Computed binder variants against an actinomycete arsenate reductase

The target is an arsenate reductase from Actinomycetes, possibly one domain of it; enzymes of this name reduce arsenate to arsenite. Every structure and every binding outcome described here is computed, not measured in a laboratory.

Target sequence: MTSWTPDACTLPTAEQPLRVAEFDALFADAVQRVERPGDGRLRLVLDGAAEERARELAERETRCCSFFTFAFTSAREGEDTVVMEVTVPDEHAAVVEAMADRAEAVRSTS

Starting binder sequence: SSSEEEEEEREKEIKEKLKAFEEYYYKYLKSKSLPPKERLKILEEALKAFEELLEALKKMDNPAYKEHIKFLEEEIEKVKKSIEEVRKELQ

Folding the sequences together gives this model.
């Protein structure tokens, strides 16, 4: 499985695999659905209980990889979920596709 | 100069342990779908890889790794609990 972190990130070498693992842990624990609108966008429907954790992780990622934009919105009325939308510029679209692939691979389906 | 060589060796060790960590973290997350004997093997190998990386990061004594050390300590506890659970299933 290829890491989604690009060489352009400012993370030290030791931080890149660990940051990928932090996102993997979030995906495995909390992702219910992965939606791919296209054009450098990824939407992750998360358990509502994970919102604070997801926001904190997104803020840390933005500090080292400023080309990410993370947005959080409530999903549907009556659902305890949050939508995390990840957006990157077109030149980095492969990053969100790899992230989406990884989220699908590790999310719980049972 | 000797101190520089020791630091370079620690950085090489970290790179090696990161490669093992990357491989086994993914396997660890996917291991829930495996039969208990196979899962136990993966969990034990992951625990070794995680603990070795944790030790290597602590040797650097670098505040920049503080959050990573905390993450690893938490994940190590999860793996240990999973090992206990799987061993009970295999009784």
């Amino acid at each position: 499985m290829t890491s989604w972190t690009p060489d352009a990130c400012t993370l030290p070498t030791a931080e890149q695999p660990l940051r990928v693992a932090e996102f993997d842990a979030l995906f495995a624990d909390a992702v219910q659905r992965v939606e791919r609108p296209g054009d450098g966008r990824l939407r992750l429907v998360l358990d509502g209980a994970a919102e604070e954790r997801a926001r904190e992780l997104a803020e840390r990622e933005t500090r080292c990889c400023s080309f990410f934009t993370f947005a959080f919105t409530s999903a549907r009325e009556g659902e305890d979920t949050v939508v995390m939308e990840v957006t990157v510029p077109d030149e980095h679209a492969a990053v969100v596709e790899a992230m989406a692939d990884r989220a699908e691979a590790v999310r719980s389906t049972s | 100069s000797s101190s520089e060589e020791e630091e370079e060796e620690r950085e090489k060790e970290i790179k090696e342990k990161l490669k093992a960590f990357e491989e086994y973290y993914y396997k660890y997350l996917k291991s829930k779908s495996l039969p208990p004997k196979e899962r136990l093997k993966i969990l034990e190998e992951a625990l070794k890889a995680f603990e070795e990386l944790l030790e290597a990061l602590k040797k650097m004594d670098n505040p920049a790794y503080k959050e990573h050390i905390k993450f690893l300590e938490e994940e190590i506890e999860k793996v240990k609990k999973s090992i206990e659970e799987v061993r009970k299933e295999l009784q």

The starting design is a 91-residue minibinder built from three helices, and it sits mainly on the target's helical stretch from A14 to D29, with R53, R60 and the region around A105 and V106 at the edges. Helices 1 and 3 do most of the touching. From helix 1, L18 and F21 lie against the target's A14, P17, L18 and A21, Y25 reaches A21 and D24, L29 sits between D24 and V106, Y26 covers M1 and V106, and K30 hydrogen-bonds to the backbone of A105. From helix 3, F71 rests on A21, E22 and A25, H68 on E15 and L18, while E67 pairs with R60 and K78 with D29. Some residue numbers occur in both chains, so I say whose residue is meant wherever it could be unclear.

The first variant carries two swaps, F21L on helix 1 and E67Q on helix 3. F21 touches the target's P17, L18 and A21; E67 makes a salt bridge with R60. The F21L/E67Q variant is predicted to lose affinity for the target, so the starting design remains the working design. L21 still meets P17 and L18 but no longer A21, and Q67 stays against R60 without the charge pairing. Leucine is smaller than phenylalanine and glutamine is neutral, so either loss may contribute; the pair can't be separated.

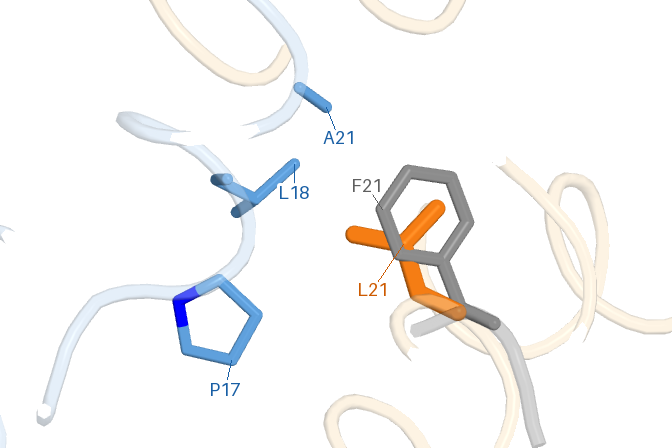
Close-up of F21L, with the old side chain in gray, the new one in orange and the target's P17, L18 and A21 in blue. Throughout, dashed lines are the polar contacts of just the one model drawn; the discussion ignores those that don't recur across predictions.

Next come L18E and E67T. The binder's L18 is a greasy contact for the target's A14, P17 and L18, and E67 again starts out paired with R60. In the model, the L18E/E67T variant engages the target about as strongly as the working design does, and it is not carried forward. E18 keeps A14 and P17 but gives up the target's L18, while T67 only grazes E22 and R60. The contacts look thinner without a predicted cost, which suggests that neither lost contact is critical on its own, unless the two swaps offset each other.

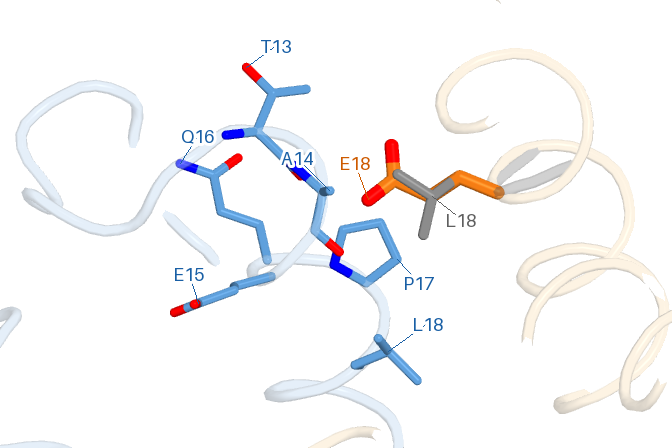
Close-up of L18E with the target's T13, A14, E15, Q16, P17 and L18.

The third variant combines Y26R, L53I and F71Y. Y26 covers M1 and V106, L53 on helix 2 brushes the target's L18, and F71 fills the space over A21, E22 and A25. Scored together, Y26R, L53I and F71Y get a computed verdict of a large loss, and the working design stands. The model gives no reliable placement for this variant, so there are no new contacts to read. Arginine in place of Y26 puts a charge where an aromatic ring had been, one possible reason among three swaps.

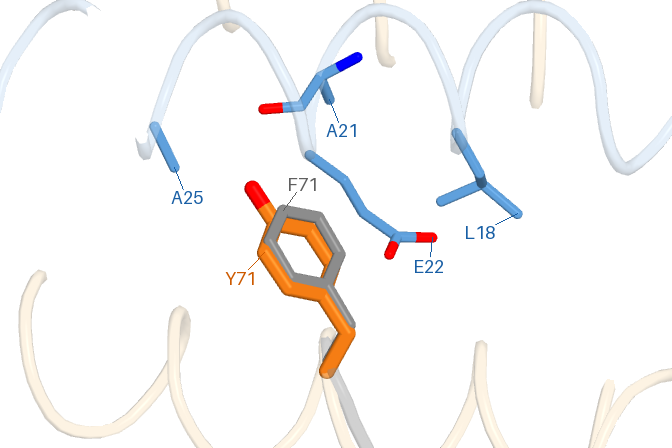
Close-up of F71Y, with the variant laid onto the earlier design's pose, and the target's L18, A21, E22 and A25.

Now I14W, K30V and K78R. I14 sits at the edge of the interface, grazing A14; K30 holds the backbone of A105; K78 pairs with D29 but also lies near the like-charged R53. This variant shows poorer predicted binding, and it is set aside. W14 makes a firmer contact with A14, and R78 keeps both the pairing with D29 and the awkward neighbor R53. V30 merely skims A105 and V106. Valine can't replace lysine's side-chain hydrogen bond, which is a plausible part of the loss.

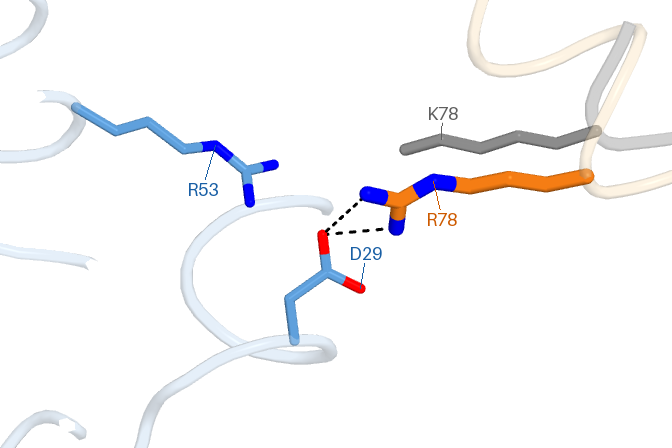
Close-up of K78R with the target's D29 and R53.

The next pair is I14L and H68Y, made on the unchanged starting design. I14 has its slight contact with A14, and H68 lies against E15 and the target's L18. The I14L/H68Y variant is predicted to gain affinity for the target, and it becomes the working design. L14 touches A14 as lightly as before. Y68 keeps its old neighbors, adds the target's E22, and hydrogen-bonds to E15 and R19. A larger aromatic side chain with a hydroxyl can offer both kinds of contact, so H68Y is the likelier contributor, though it was not tested alone.

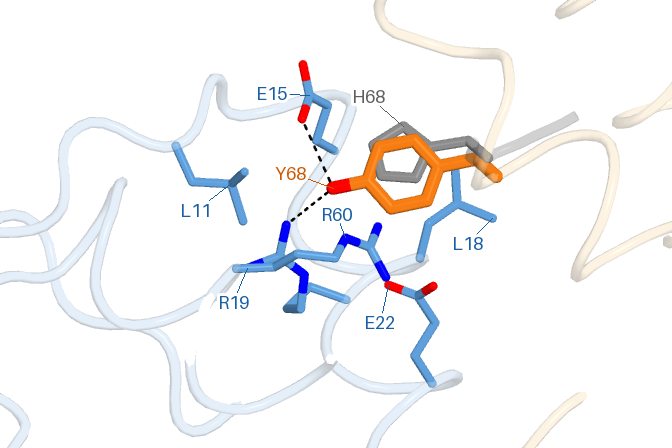
Close-up of H68Y with the target's L11, E15, L18, R19, E22 and R60.

On this new background come L18K and L29Y. The binder's L18 touches A14, P17 and the target's L18, and L29 sits against D24 and V106. The modelled L18K/L29Y variant engages the target far less strongly than the working design, which is kept. No trustworthy pose comes out, so the contacts can't say which swap does the damage. Lysine does bring a charge to a mostly nonpolar spot, which may hurt.

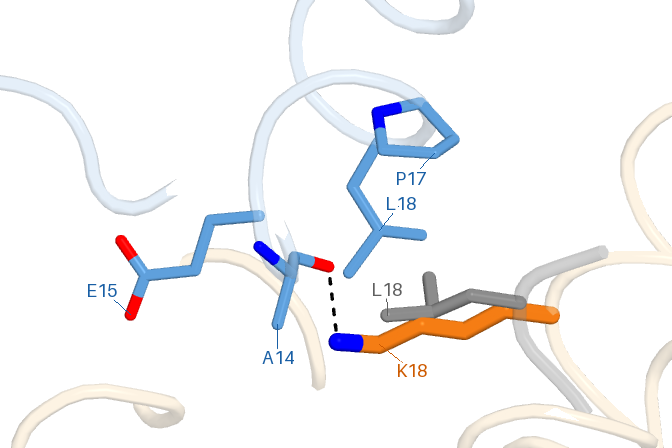
Close-up of L18K with the target's A14, E15, P17 and L18.

The following variant has E22M and Y68W. The binder's E22 lies along P17; Y68 is the residue hydrogen-bonded to E15 and R19. Scored as a pair, E22M and Y68W draw a predicted verdict of heavy loss, and Y68 and E22 both stay. M22 holds P17 and adds M1, while W68 keeps its packing and hydrogen-bonds to the target's E22 instead of E15 and R19. Tryptophan lacks tyrosine's hydroxyl, which may account for some of the drop, but contacts this similar don't explain its size.

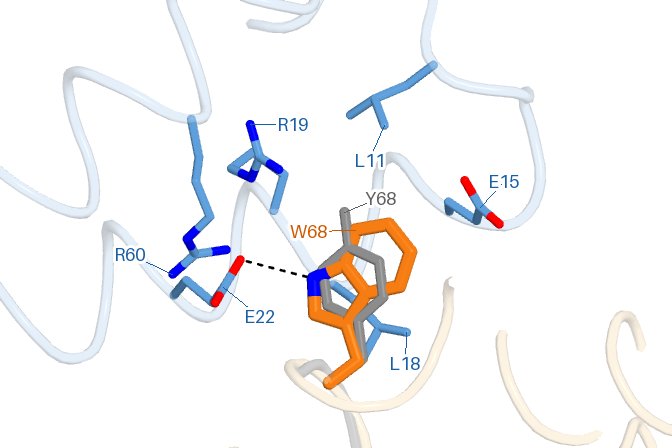
Close-up of Y68W with the target's L11, E15, L18, R19, E22 and R60.

A20V, K30F and E51Q come next. Neither A20 nor E51 has a lasting contact with the target, whereas K30 bonds to the backbone of A105. This variant shows much poorer predicted binding, and the working design is unchanged. The model is unsure where the binder sits, and with two of the three swaps away from the target, the cause stays open.

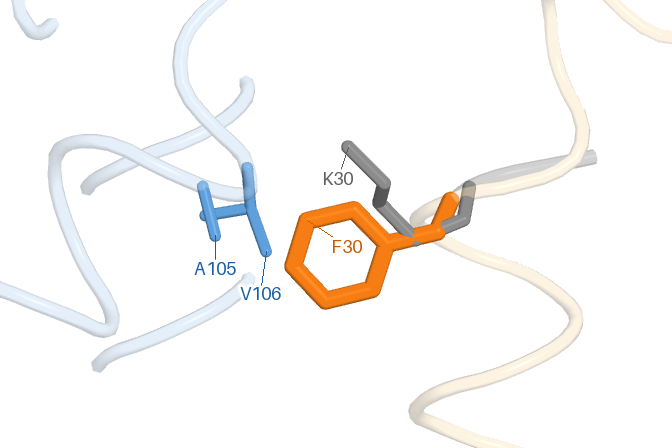
Close-up of K30F, with the variant laid onto the earlier design's pose, and the target's A105 and V106.

Then F21V and F71R, two swaps of aromatic residues. F21 now touches the target's L18 and A21, and F71 covers A21, E22 and A25. The F21V/F71R variant is predicted to lose a great deal of affinity, and both phenylalanines are retained. Its placement is too uncertain to read. Valine is much smaller than phenylalanine and arginine is charged, so a weakened nonpolar contact with A21 is a reasonable inference.

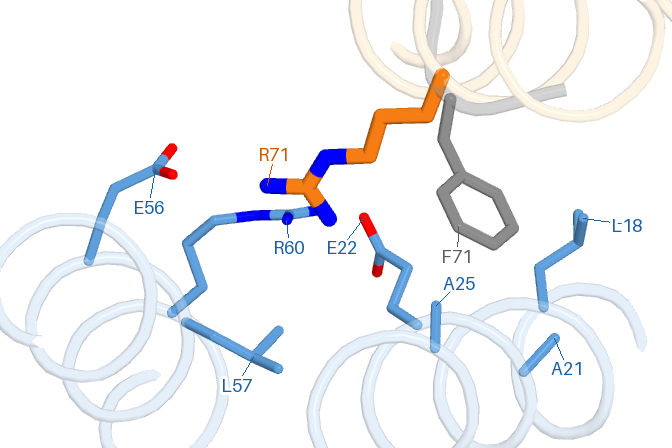
Close-up of F71R, with the variant laid onto the earlier design's pose, and the target's L18, A21, E22, A25, E56, L57 and R60.

L29S and F71Y follow. L29 is the contact to D24 and V106; F71 is as just described. According to the model, the L29S/F71Y variant engages the target far less strongly than the working design, so it goes no further. Again there is no dependable pose. Serine is small and polar, a poor stand-in for leucine beside V106, though F71Y may share the blame.

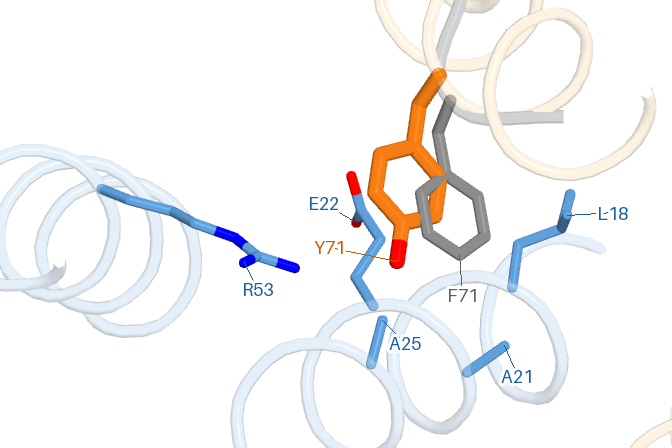
Close-up of F71Y, with the variant laid onto the earlier design's pose, and the target's L18, A21, E22, A25 and R53.

Another triple: Y26L, K30R and F71Y. Y26 touches M1, A105 and V106, K30 holds the A105 backbone, and F71 sits on A21, E22 and A25. Scored together, these swaps get a computed verdict of large loss, and none is kept. K30R preserves the positive charge and Y26L stays nonpolar, so neither is an obvious culprit, and the unreliable pose doesn't settle the matter.

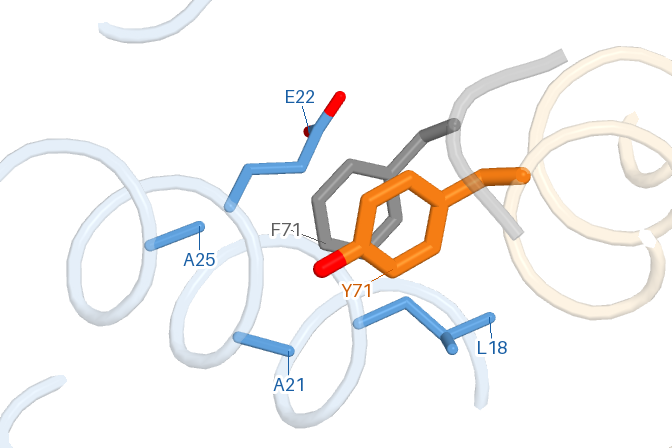
Close-up of F71Y with the target's L18, A21, E22 and A25.

L18Y, F21L and L29Y rework three neighboring contacts on helix 1: L18 with A14, P17 and the target's L18, F21 with the target's L18 and A21, and L29 with D24 and V106. The variant shows far poorer predicted binding, and the working design holds. With no confident placement, all that can be said is that changing the sizes of three contact residues together probably upsets the fit.

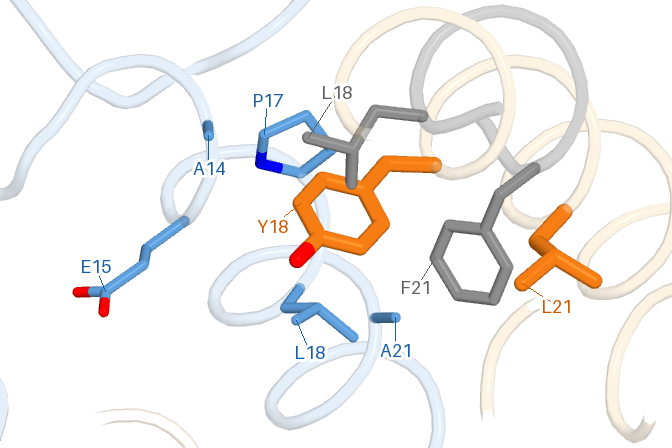
Close-up of L18Y and F21L with the target's A14, E15, P17, L18 and A21.

E22D, L29Y and F71Y are tried together next. The binder's E22 lies along P17, L29 meets D24 and V106, and F71 meets A21, E22 and A25. This variant is predicted to lose affinity by a wide margin, and it is dropped. E22D keeps the charge and only shortens the side chain, so the two bulkier tyrosines look like the likelier problem, but the model offers no clear pose to confirm it.

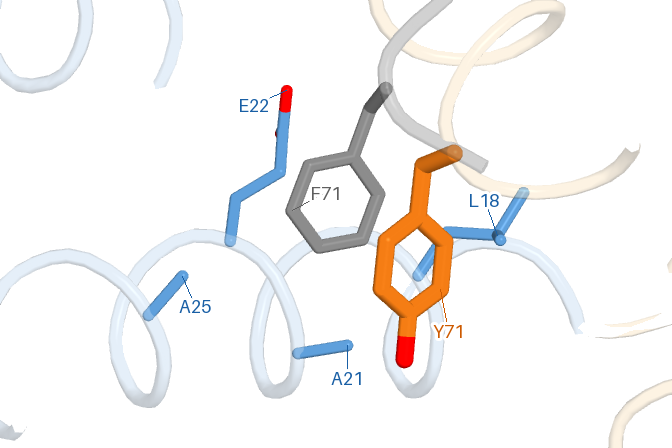
Close-up of F71Y with the target's L18, A21, E22 and A25.

K30F returns, this time with E74R. K30 has its hydrogen bond to the A105 backbone, and E74 has no steady contact with the target. The modelled K30F/E74R variant engages the target more strongly than the working design did, and it takes over that role. F30 now rests on M1, A105 and T109, while R74 lies near the like-charged R53. Y25 and Y26 give up their contacts with D24 and V106. A large aromatic ring suits the nonpolar surface of M1 and A105, which probably outweighs the lost hydrogen bond. The earlier failure that included K30F therefore can't be pinned on that swap alone.

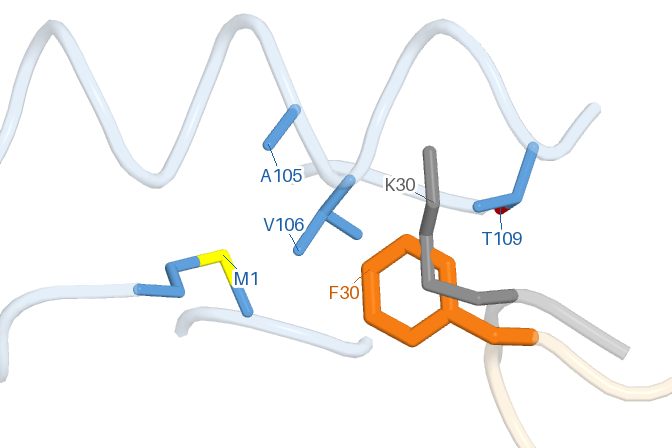
Close-up of K30F with the target's M1, A105, V106 and T109.

L29S comes back with E67I. L29 bridges D24 and V106; E67 lies against R60 but also near E56, a like charge. Scored as a pair, L29S and E67I receive a predicted verdict of severe loss, and the working design remains. S29 touches nothing steadily, I67 shifts to E56, and Y68 loses its hydrogen bonds to E15 and R19. New contacts, including a salt bridge from K70 to E56, don't compensate. The loss of leucine's nonpolar contact is a likely part of it.

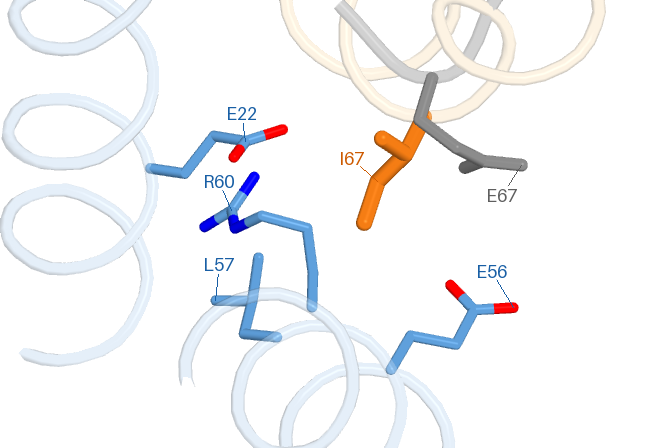
Close-up of E67I with the target's E22, E56, L57 and R60.

E22P and L29M go in together. The binder's E22 sits by P17, and L29 by D24 and V106. The variant shows far poorer predicted binding and is discarded. The binder now adopts a different pose: P22 just skims Q16, C65 and F67, and M29 touches V20. Proline is poorly tolerated inside a helix, so E22P may well be what disturbs the arrangement.

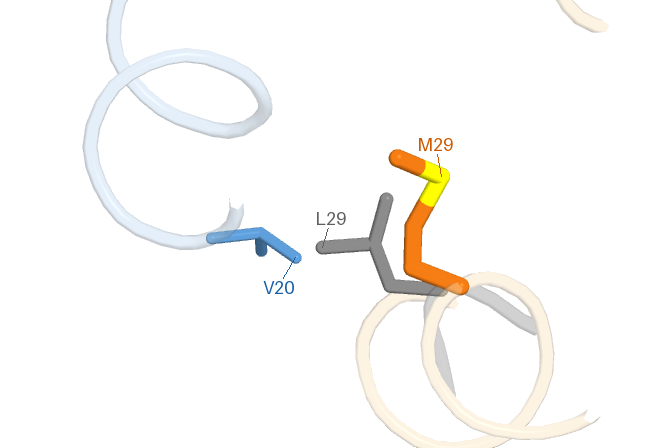
Close-up of L29M, with the old binder laid onto the new pose, and the target's V20.

F30I and F71I replace two aromatic side chains with a branched aliphatic one. F30 touches M1, A105 and T109; F71 touches A21, E22 and A25. The F30I/F71I variant is predicted to lose much of its affinity for the target, and both rings stay. No firm pose is available, but isoleucine is smaller than phenylalanine and probably covers less surface at both sites.

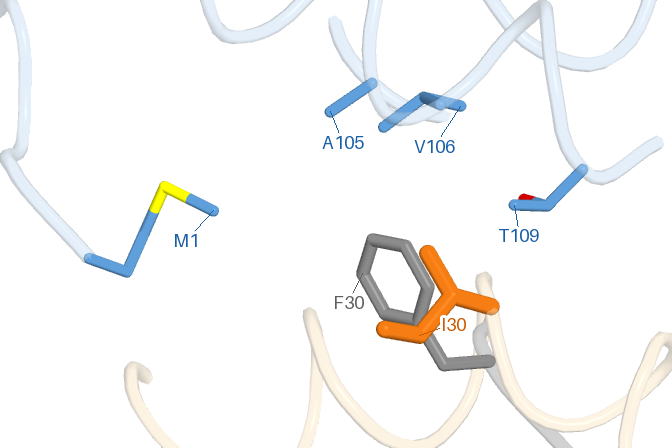
Close-up of F30I with the target's M1, A105, V106 and T109.

Y26E, A64R and R74D all change charge. Y26 is down to a contact with M1, A64 has no steady contact, and R74 sits near R53. In the model, this variant engages the target more strongly than the working design did, and its three swaps are adopted. E26 forms a salt bridge with R102, R64 forms one with E15, and D74 makes no lasting contact but removes the repulsion with R53. Matching opposite charges is the simplest explanation, though the three contributions can't be divided.

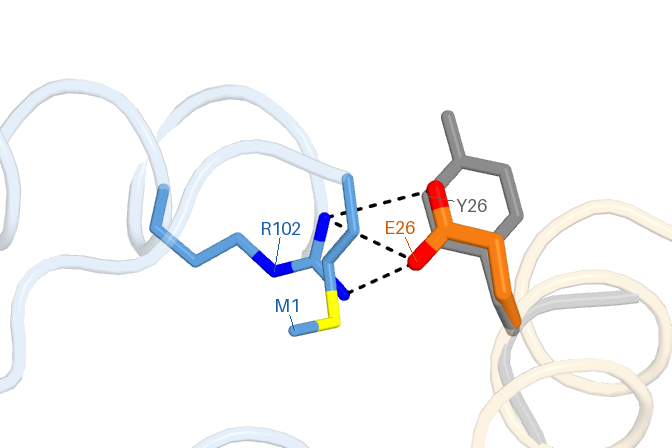
Close-up of Y26E with the target's M1 and R102.

That variant is the best design overall, and it is predicted to bind far better than the starting one. It carries I14L, Y26E, K30F, A64R, H68Y and E74D relative to the start.

Final binder sequence: SSSEEEEEEREKELKEKLKAFEEYYEKYLFSKSLPPKERLKILEEALKAFEELLEALKKMDNPRYKEYIKFLEDEIEKVKKSIEEVRKELQ

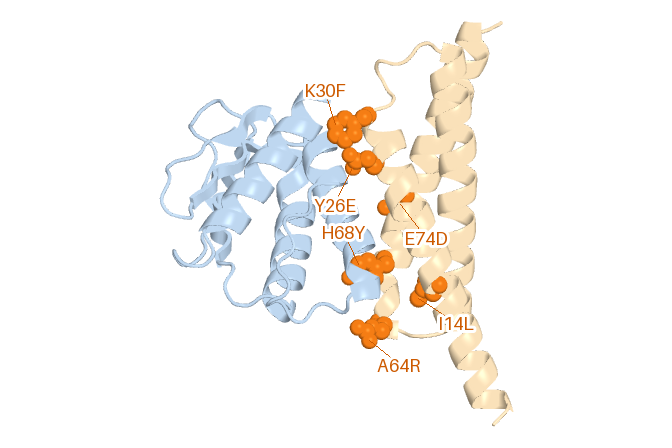
The whole final complex, with the target in pale blue, the binder in pale orange, and the side chains that differ from the start as orange spheres.

For this target, the predictions favor a nonpolar core with matched charges around it. On helix 1, F21 faces P17, L18 and A21, L29 faces D24 and V106, and F30 covers A105 and T109; on helix 3, F71 covers A21, E22 and A25. Every replacement tried at 21, 29 and 71 is in a variant that does worse, including F71Y four times, so large nonpolar side chains look best there, phenylalanine at 21 and 71 and leucine at 29. These swaps always had company, so the evidence is consistent rather than clean. Position 30 favors phenylalanine over the original lysine, given the right surroundings.

Position 18 is less clear: leucine is the safe choice, yet glutamate passes without a predicted penalty in one pairing. Position 68 favors tyrosine, which combines packing with hydrogen bonds to E15 and R19. At the rim, an acid at 26 suits R102, a base at 64 suits E15, and K78 pairs with D29 despite nearby R53. E67 lies on R60, but its charge pairing seems dispensable, since threonine there is tolerated alongside L18E.

What to avoid, on these predictions, is shrinking or charging the nonpolar core, placing proline at 22, and leaving like charges facing each other, such as arginine at 74 near R53. The last is a mild caution, because the variant that introduced R74 still improved overall.